# Designing a minibinder against Protein transport protein S31

The target is Protein transport protein S31, with this sequence: MGAVPSGMPQVLQQRPMTPAAPPTPPEPAKSRHPAGDRTHIPAAHKLIYTVLANELAIARQYAPPAAKRPLDDAEKKLNVLFDMLNNEEVSGPVVEQMLLLAQALQAKNYNTAYQIHLELHSTRTNEVSNWMTGVKRLIVDNAKIQQ

The starting binder has this sequence: QLSEEERRKRKKALKIQRDELKDVLQDIASQFAKRLRRAAASSGSEPPAEREAQREEDERYLRRFQSALKNLLKIQKEYKALQ

Folding the sequences together gives this model.
């Protein structure tokens, strides 16, 4: 057994492809893009942004004056989602469901969009709670327009 | 550990999440009750495929309700720990 590599410790943490950097303090988060920037949303996720932005525009076009404040609140919550998309902070499972929700809205299938939002809000509460009620507002308001 | 400002922010966020989740629970219950009223109005003569789709829908509502309730209990526990 002369081939036991007693030198294993000096190679035990080899990192192929990466420099062998020393441990660093918690890596400062990659700089977030500024609030309001939409130019870094991945192409695969852009449908969520473009569809919801369009639904907000529709809701505003048909809103009576009393609905202005609720729609302003919904817009603030949608901007939280859009900022997160622009910074890739939405989890894969939530993105997948939100893509289906966006497709349902494009097809004016508000029942399906509503069920997806309910699934997400009930099962992924902590992740979506900052913005989901903005999405819900659009689904509810625009379903009424289509009646 | 959390600063006093971070604690206040977290408690406020938890109250909002709790209230929104109560609305979610009410919504699930309302939709399930509506589903049950429709089932009672039909004579139970639906085709087998329709009956299976109805069971799958009922299972989805039950799973959503259980998950929302579990999350509500977690929120209440976390809020209590911050007091």

Every structure and outcome here is a computer prediction, and none has been measured.

Is the binder replacement D27V expected to enhance affinity or reduce it? It is expected to do neither, so the starting design remains the reference, the best design so far and the basis for each new candidate. D27, on the binder's first helix, rests against the target's Y114 and hydrogen-bonds to it. Valine gives up that bond but touches both Y114 and L118 of the target. Elsewhere, binder Q31 loses its hydrogen bond to target Q115, while binder E20 gains one to target T133 and the backbones of binder A68 and target S122 become linked. These gains and losses may simply cancel.

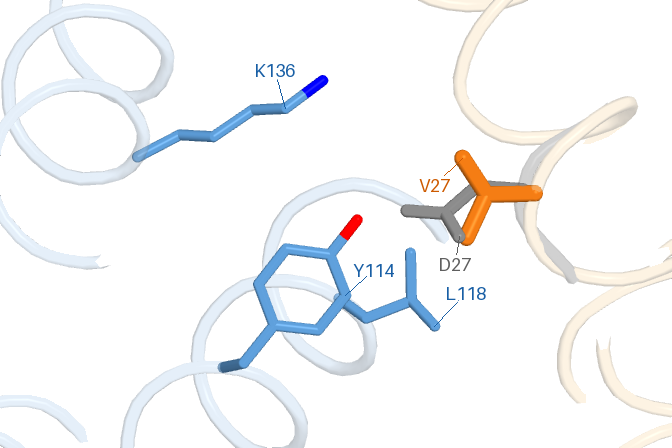
D27V is shown with the old side chain in gray, the new one in orange, and target residues Y114, L118 and K136 in blue. Dashes in these pictures mark polar contacts in a single prediction; the text follows the consensus of the predictions, so the two can differ.

Would R64K make the binder better? Probably not; its predicted binding is weaker. R64, on the binder's second helix, forms a salt bridge with the target's E119 and a hydrogen bond with its Q115. Lysine keeps the salt bridge and touches target S122, but no longer bonds to Q115. Positive charge alone therefore seems insufficient, and arginine's longer reach may be part of its value.

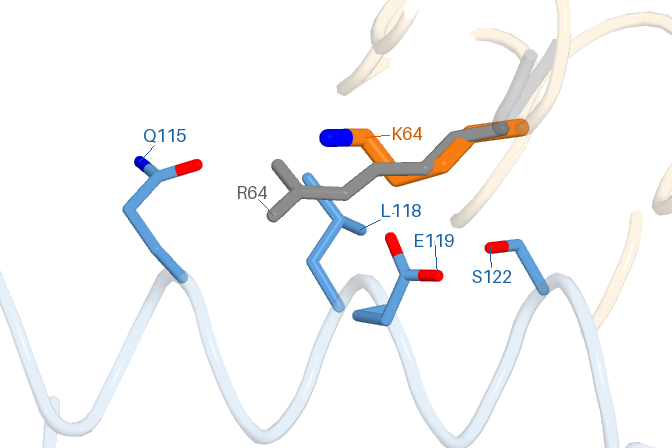
R64K is shown beside target residues Q115, L118, E119 and S122.

What's the verdict on E20F? Unfavorable, with much weaker binding predicted. E20, on the binder's first helix, pairs with the target's positively charged K77 and lies against its T133. With phenylalanine, the binder cannot be placed reliably on the target, so there are no new contacts to read. A plausible inference is that a rigid, nonpolar ring suits this partly polar spot poorly.

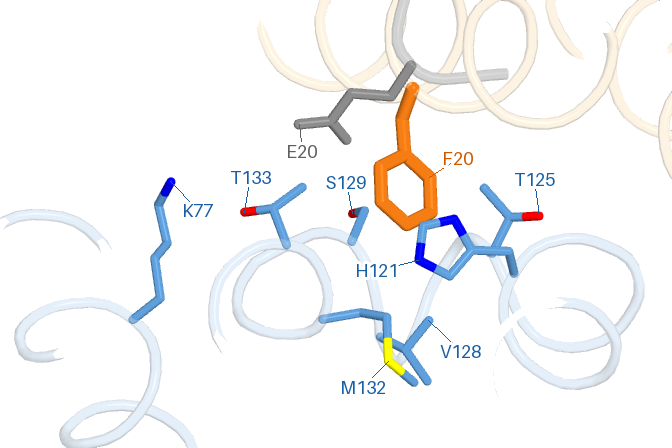
E20F appears among target residues including K77, H121, S129 and T133.

Should we expect R64D to raise affinity or lower it? We should expect it to lower affinity. Aspartate still touches the target's E119, but loses arginine's salt bridge to it and the hydrogen bond to target Q115. Other contacts rearrange: binder D27 trades its packing against target Y114 for a salt bridge to target K136, binder Y61 meets Q115, and binder V24 leaves target S122. The likely difficulty is a short, negative side chain sitting beside the negative E119.

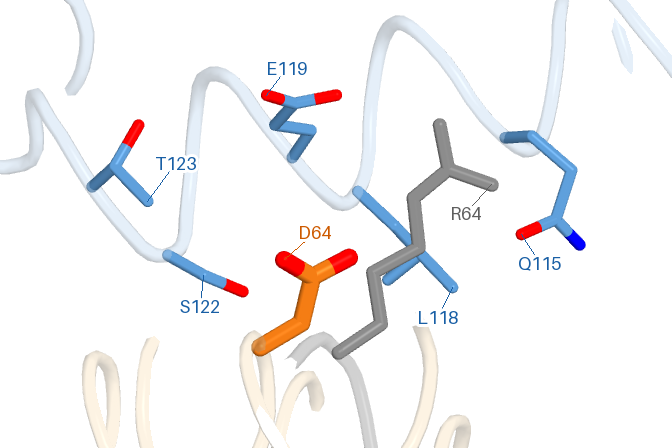
R64D is drawn with target residues Q115, L118, E119, S122 and T123.

Would Q17T improve the binder? Probably not; predicted binding looks unchanged. Q17, on the binder's first helix, touches the target's S129 and hydrogen-bonds to it, and threonine does both as well. Binder E20 loses its salt bridge to target K77, while binder D27 gains one to target K136. A shorter polar side chain apparently serves here, but offers no reason to change the reference.

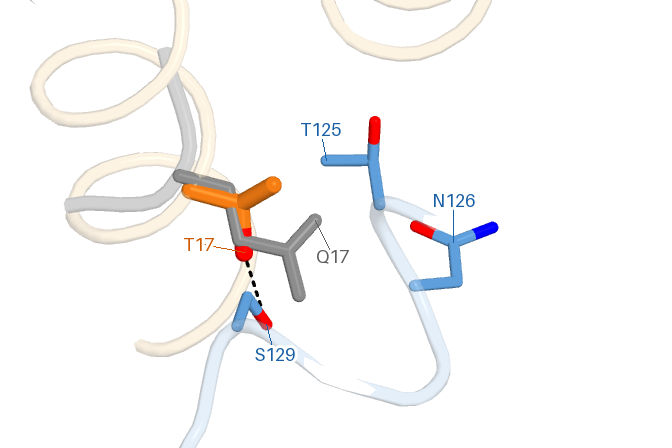
Q17T is shown near target residues T125, N126 and S129.

What's the verdict on S43A? Neutral, with computed binding about the same. S43 sits in a binder loop, and neither serine nor alanine makes lasting contact with the target, which is probably why removing the hydroxyl matters so little.

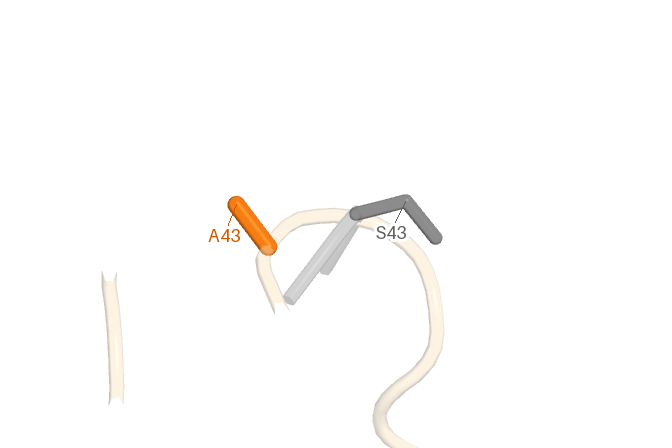
S43A is shown with no target residue close enough to draw.

Is E20Q expected to be affinity-enhancing or affinity-reducing? It is expected to be enhancing. Glutamine is about the size of glutamate, but it is neutral and can donate hydrogen bonds as well as accept them. The salt bridge to the target's K77 goes, while contact with its T133 stays. Binder Q20 now also nestles against target H121 and S129, hydrogen-bonding to H121 and to the backbone of S129.

Along the same helix, binder Q17 gains a hydrogen bond to target N126, binder D27 a salt bridge to target K136, and binder Q31 a contact with target Y114. The amide seems to seat this helix better than the charged group does. This candidate becomes the reference, and E20Q is carried forward.

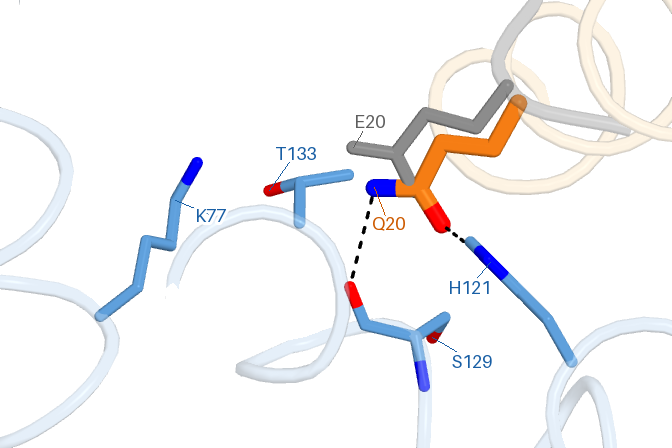
E20Q is drawn with target residues K77, H121, S129 and T133.

Would N71T make the binder better? Probably not; the prediction is far worse. N71, on the binder's second helix, hydrogen-bonds to the target's T125 and to the backbone of its S122. The threonine candidate has no dependable bound arrangement. Threonine is polar too, but it is shorter and branches next to the backbone, so it may be unable to reach the same partners.

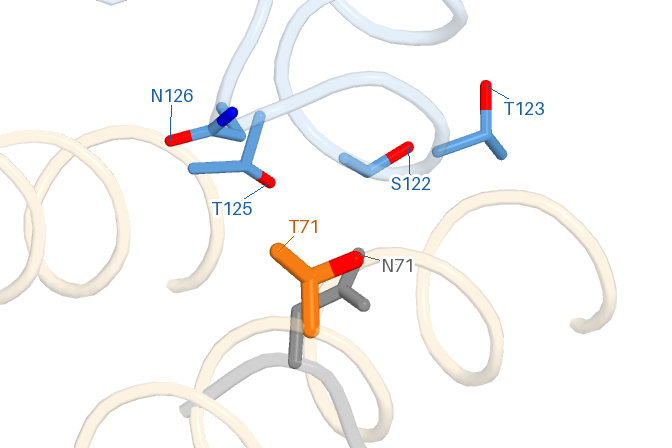
N71T is overlaid on the reference pose, beside target residues S122, T123, T125 and N126.

How does D27W fare? Unfavorably, with a large drop in predicted binding. In the reference, binder D27 touches the target's Y114 and L118, hydrogen-bonds to Y114 and forms a salt bridge with target K136. Tryptophan yields no trustworthy model of the complex. Since the small valine is tolerated here in the starting design, bulk is a likelier cause than the loss of charge alone.

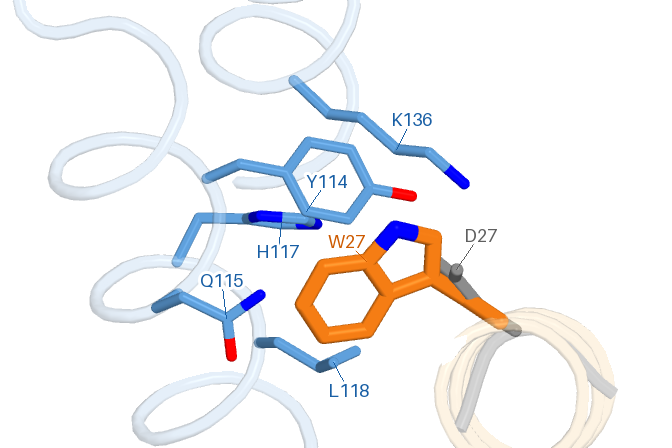
D27W is overlaid on the reference pose, near target residues including Y114, L118 and K136.

Should R63V be expected to strengthen binding or weaken it? It is expected to weaken binding greatly. R63, on the binder's second helix, forms a salt bridge with the target's E119 in the starting design, but has no persistent target contact in the current reference. Valine has none either, yet the binder shifts on the target. The contacts do not explain this result, although valine's low preference for helices could contribute.

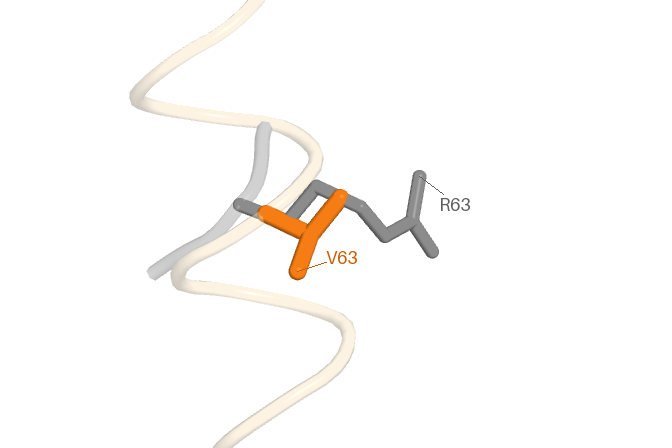
R63V is shown with the reference laid onto the candidate's pose, and no target residue is near enough to draw.

Would Y61Q give a better binder? Probably not; modelled binding looks much weaker. In the reference, Y61 on the binder's second helix hydrogen-bonds to the target's Q115. Glutamine could in principle form such a bond, but it keeps no hold on the target, and the binder adopts a different pose. The reach and broad ring of tyrosine may both matter.

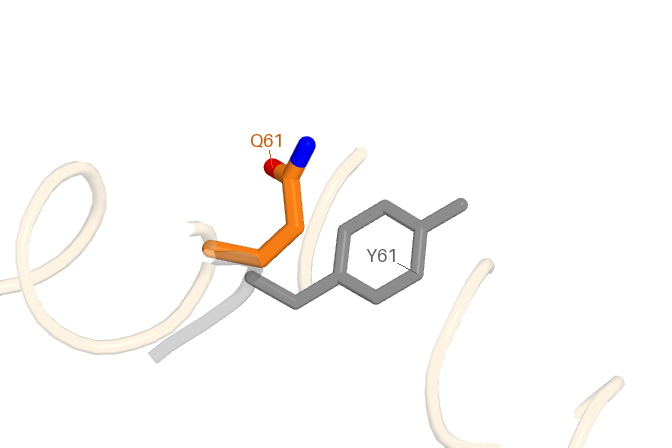
Y61Q is shown with the reference superimposed on the candidate, with no target residue in drawing range.

What's the verdict on N71Q? Unfavorable, with weaker binding expected. Glutamine offers the same amide as asparagine, one carbon farther out. Even so, the hydrogen bonds to the target's T125 and S122 backbone disappear, nothing steady replaces them, and the binder sits differently. Together with N71T, this suggests that the position needs an amide at just the distance asparagine provides.

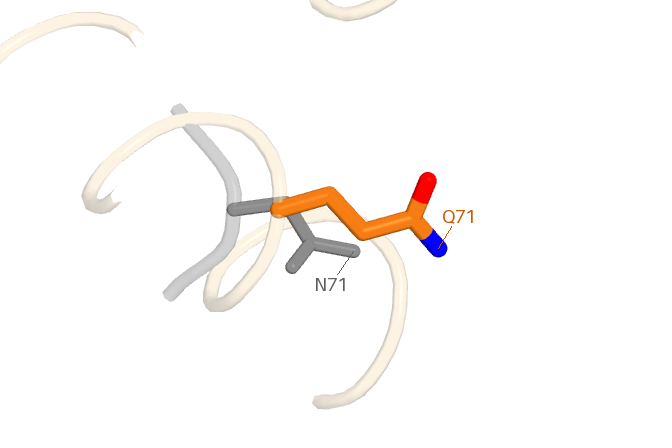
N71Q appears with the reference laid onto the candidate's pose, without any target residue close enough to show.

Is A68L expected to enhance affinity or reduce it? It is expected to reduce it sharply. A68, on the binder's second helix, tucks against the target's S122. With leucine, the prediction settles on no convincing placement. The helices probably approach so closely here that a methyl group fits and a larger side chain pushes them apart.

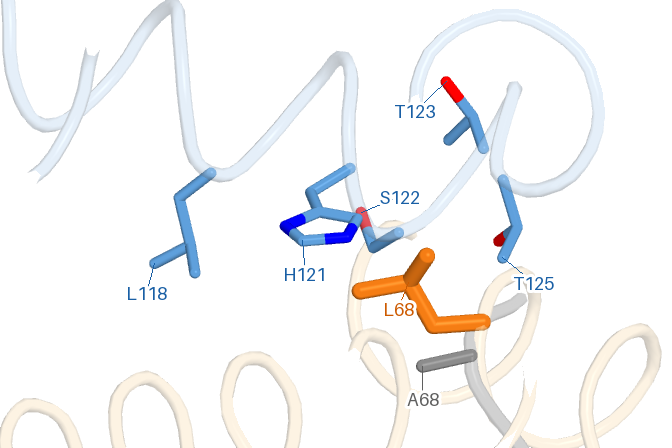
A68L is overlaid on the reference pose, among target residues L118, H121, S122, T123 and T125.

Would D27R make the binder better? Probably not; it looks far worse in the prediction. Aspartate's contacts with the target's Y114, L118 and K136 vanish, and arginine finds no stable partner as the binder takes up another pose. Repulsion from the positive K136 is one possible cause. Size is another, and it fits both the tolerance of valine and the poor showing of tryptophan.

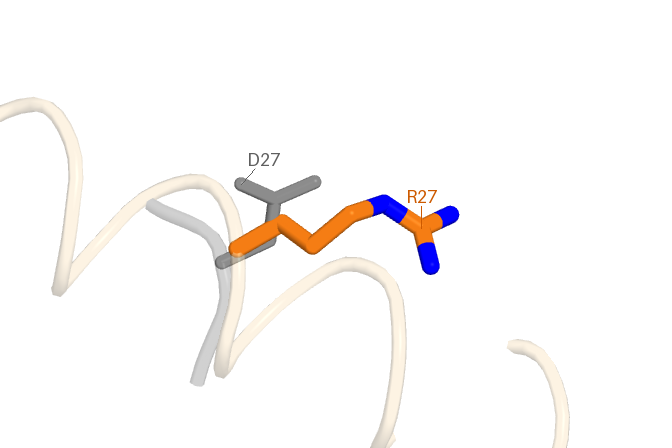
D27R is shown with the reference superimposed on the candidate, and no target residue lies close enough to draw.

What should we make of I28P? It is unfavorable, with far weaker predicted binding. I28, on the binder's first helix, makes a hydrophobic contact with the target's L118, and the proline candidate cannot be positioned with any confidence. Proline lacks the backbone hydrogen that a helix needs for its internal bonding. The damage may therefore be to the helix itself, which leaves the worth of the L118 contact uncertain.

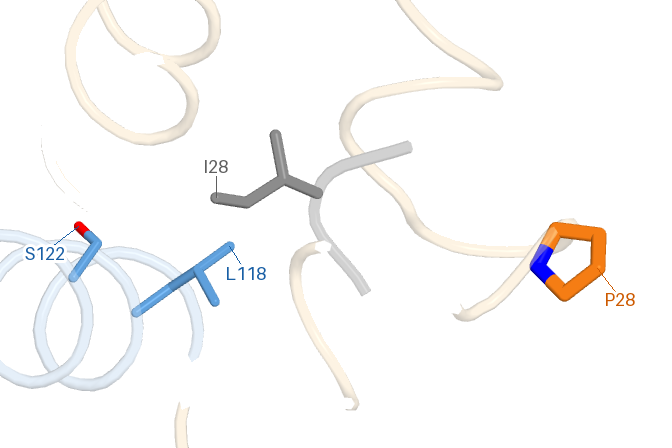
I28P is overlaid on the reference pose, next to target residues L118 and S122.

Do we expect Q20I to raise affinity or lower it? We expect a large fall. Isoleucine still touches the target's H121 and S129, but it cannot make glutamine's hydrogen bonds to them, and it loses contact with target T133. Binder Q17 also stops resting against S129. Taken with the results for glutamate and phenylalanine, this suggests that the site rewards a neutral hydrogen-bonding group much more than it rewards filling space.

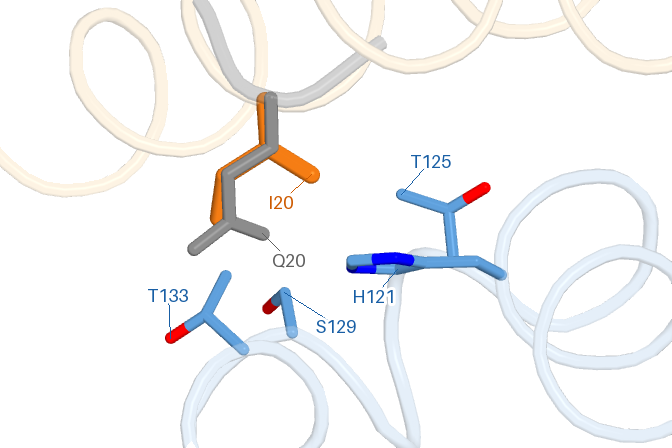
Q20I is drawn with target residues H121, T125, S129 and T133.

Would Q31F improve the binder? Probably, yes; predicted binding is stronger. Q31, on the binder's first helix, touches the target's Y114 and hydrogen-bonds to its Q115, whereas phenylalanine makes no consistent target contact. The gains appear elsewhere, as binder Y61 and R64 come against target L118 and binder Q17 against target N126. Meanwhile, Q17 loses its hydrogen bond to target S129, and binder D27 its packing against Y114.

The ring's own contacts cannot account for the improvement, though it may let the second helix settle more snugly over L118. This candidate becomes the reference, carrying E20Q+Q31F.

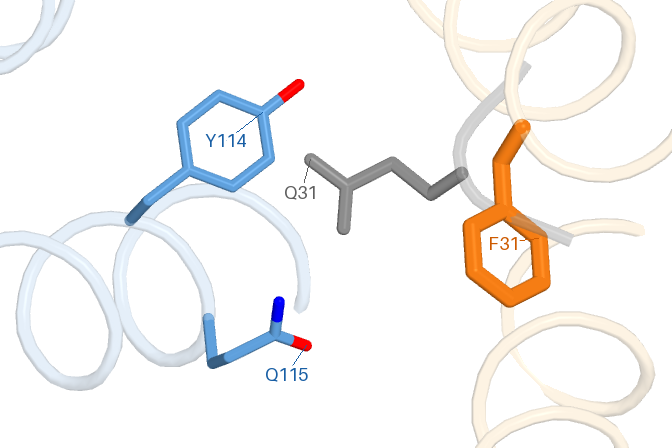
Q31F is shown beside target residues Y114 and Q115.

What's the verdict on R64M? Neutral: predicted binding is about unchanged, and the reference keeps its arginine. Binder R64 now lies along the target's L118, E119 and S122, with a salt bridge to E119 and a hydrogen bond to target Q115. Methionine retains only the packing against L118 and E119. However, binder E57 picks up a hydrogen bond to Q115, binder V24 meets L118, and binder Q17 regains its bond to target S129 while losing its packing against target N126.

A long, uncharged side chain can apparently serve here when other contacts compensate. Lysine and aspartate are judged against the starting design, so the comparison with them is indirect.

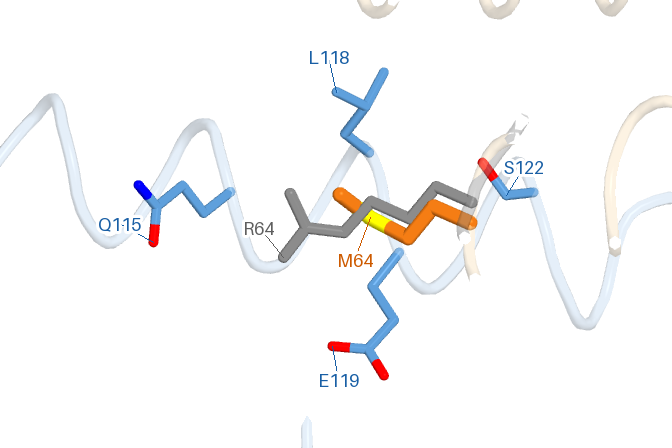
R64M is drawn with target residues Q115, L118, E119 and S122.

The best design overall is E20Q+Q31F. It is predicted to bind far better than the starting design, and its interface is modelled with confidence.

Its sequence is: QLSEEERRKRKKALKIQRDQLKDVLQDIASFFAKRLRRAAASSGSEPPAEREAQREEDERYLRRFQSALKNLLKIQKEYKALQ

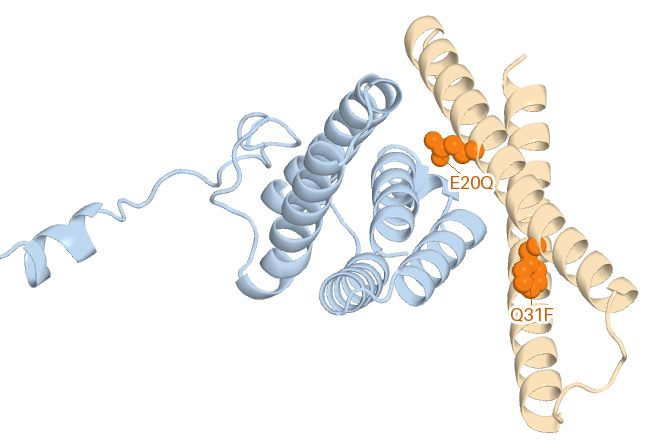
The whole final complex shows the target in pale blue and the binder in pale orange, with the side chains changed by E20Q+Q31F as orange spheres.

So what does this target want from a binder? The predictions favor two helices laid against its helical surface from Y114 to K136. On the binder's first helix, the clearest preference is for glutamine at position 20, bonding to target H121 and the backbone of target S129. Binder position 17 accepts either glutamine or threonine, and position 27 suits a compact side chain, with aspartate able to pair with target K136. Phenylalanine is favored over glutamine at binder position 31, apparently for indirect reasons. In the final model, binder R10, L21 and V24 also meet target N126, T125 and H121 respectively, though no replacement tests them.

On the binder's second helix, the predictions favor asparagine at 71 to reach the backbone of target S122, a small residue at 68, and tyrosine at 61 against target Q115 and L118. Binder position 64 does best with a long side chain lying across target L118 and E119, either arginine or, in the improved design, methionine. Arginine is also worth keeping at binder position 63, although direct contacts do not show why.

The predictions argue against hydrophobic replacements such as isoleucine or phenylalanine at binder position 20, bulky residues at 27 or 68, and proline at 28. They also disfavor glutamine at 61, valine at 63, lysine or aspartate at 64, and even such near relatives of asparagine as glutamine and threonine at 71.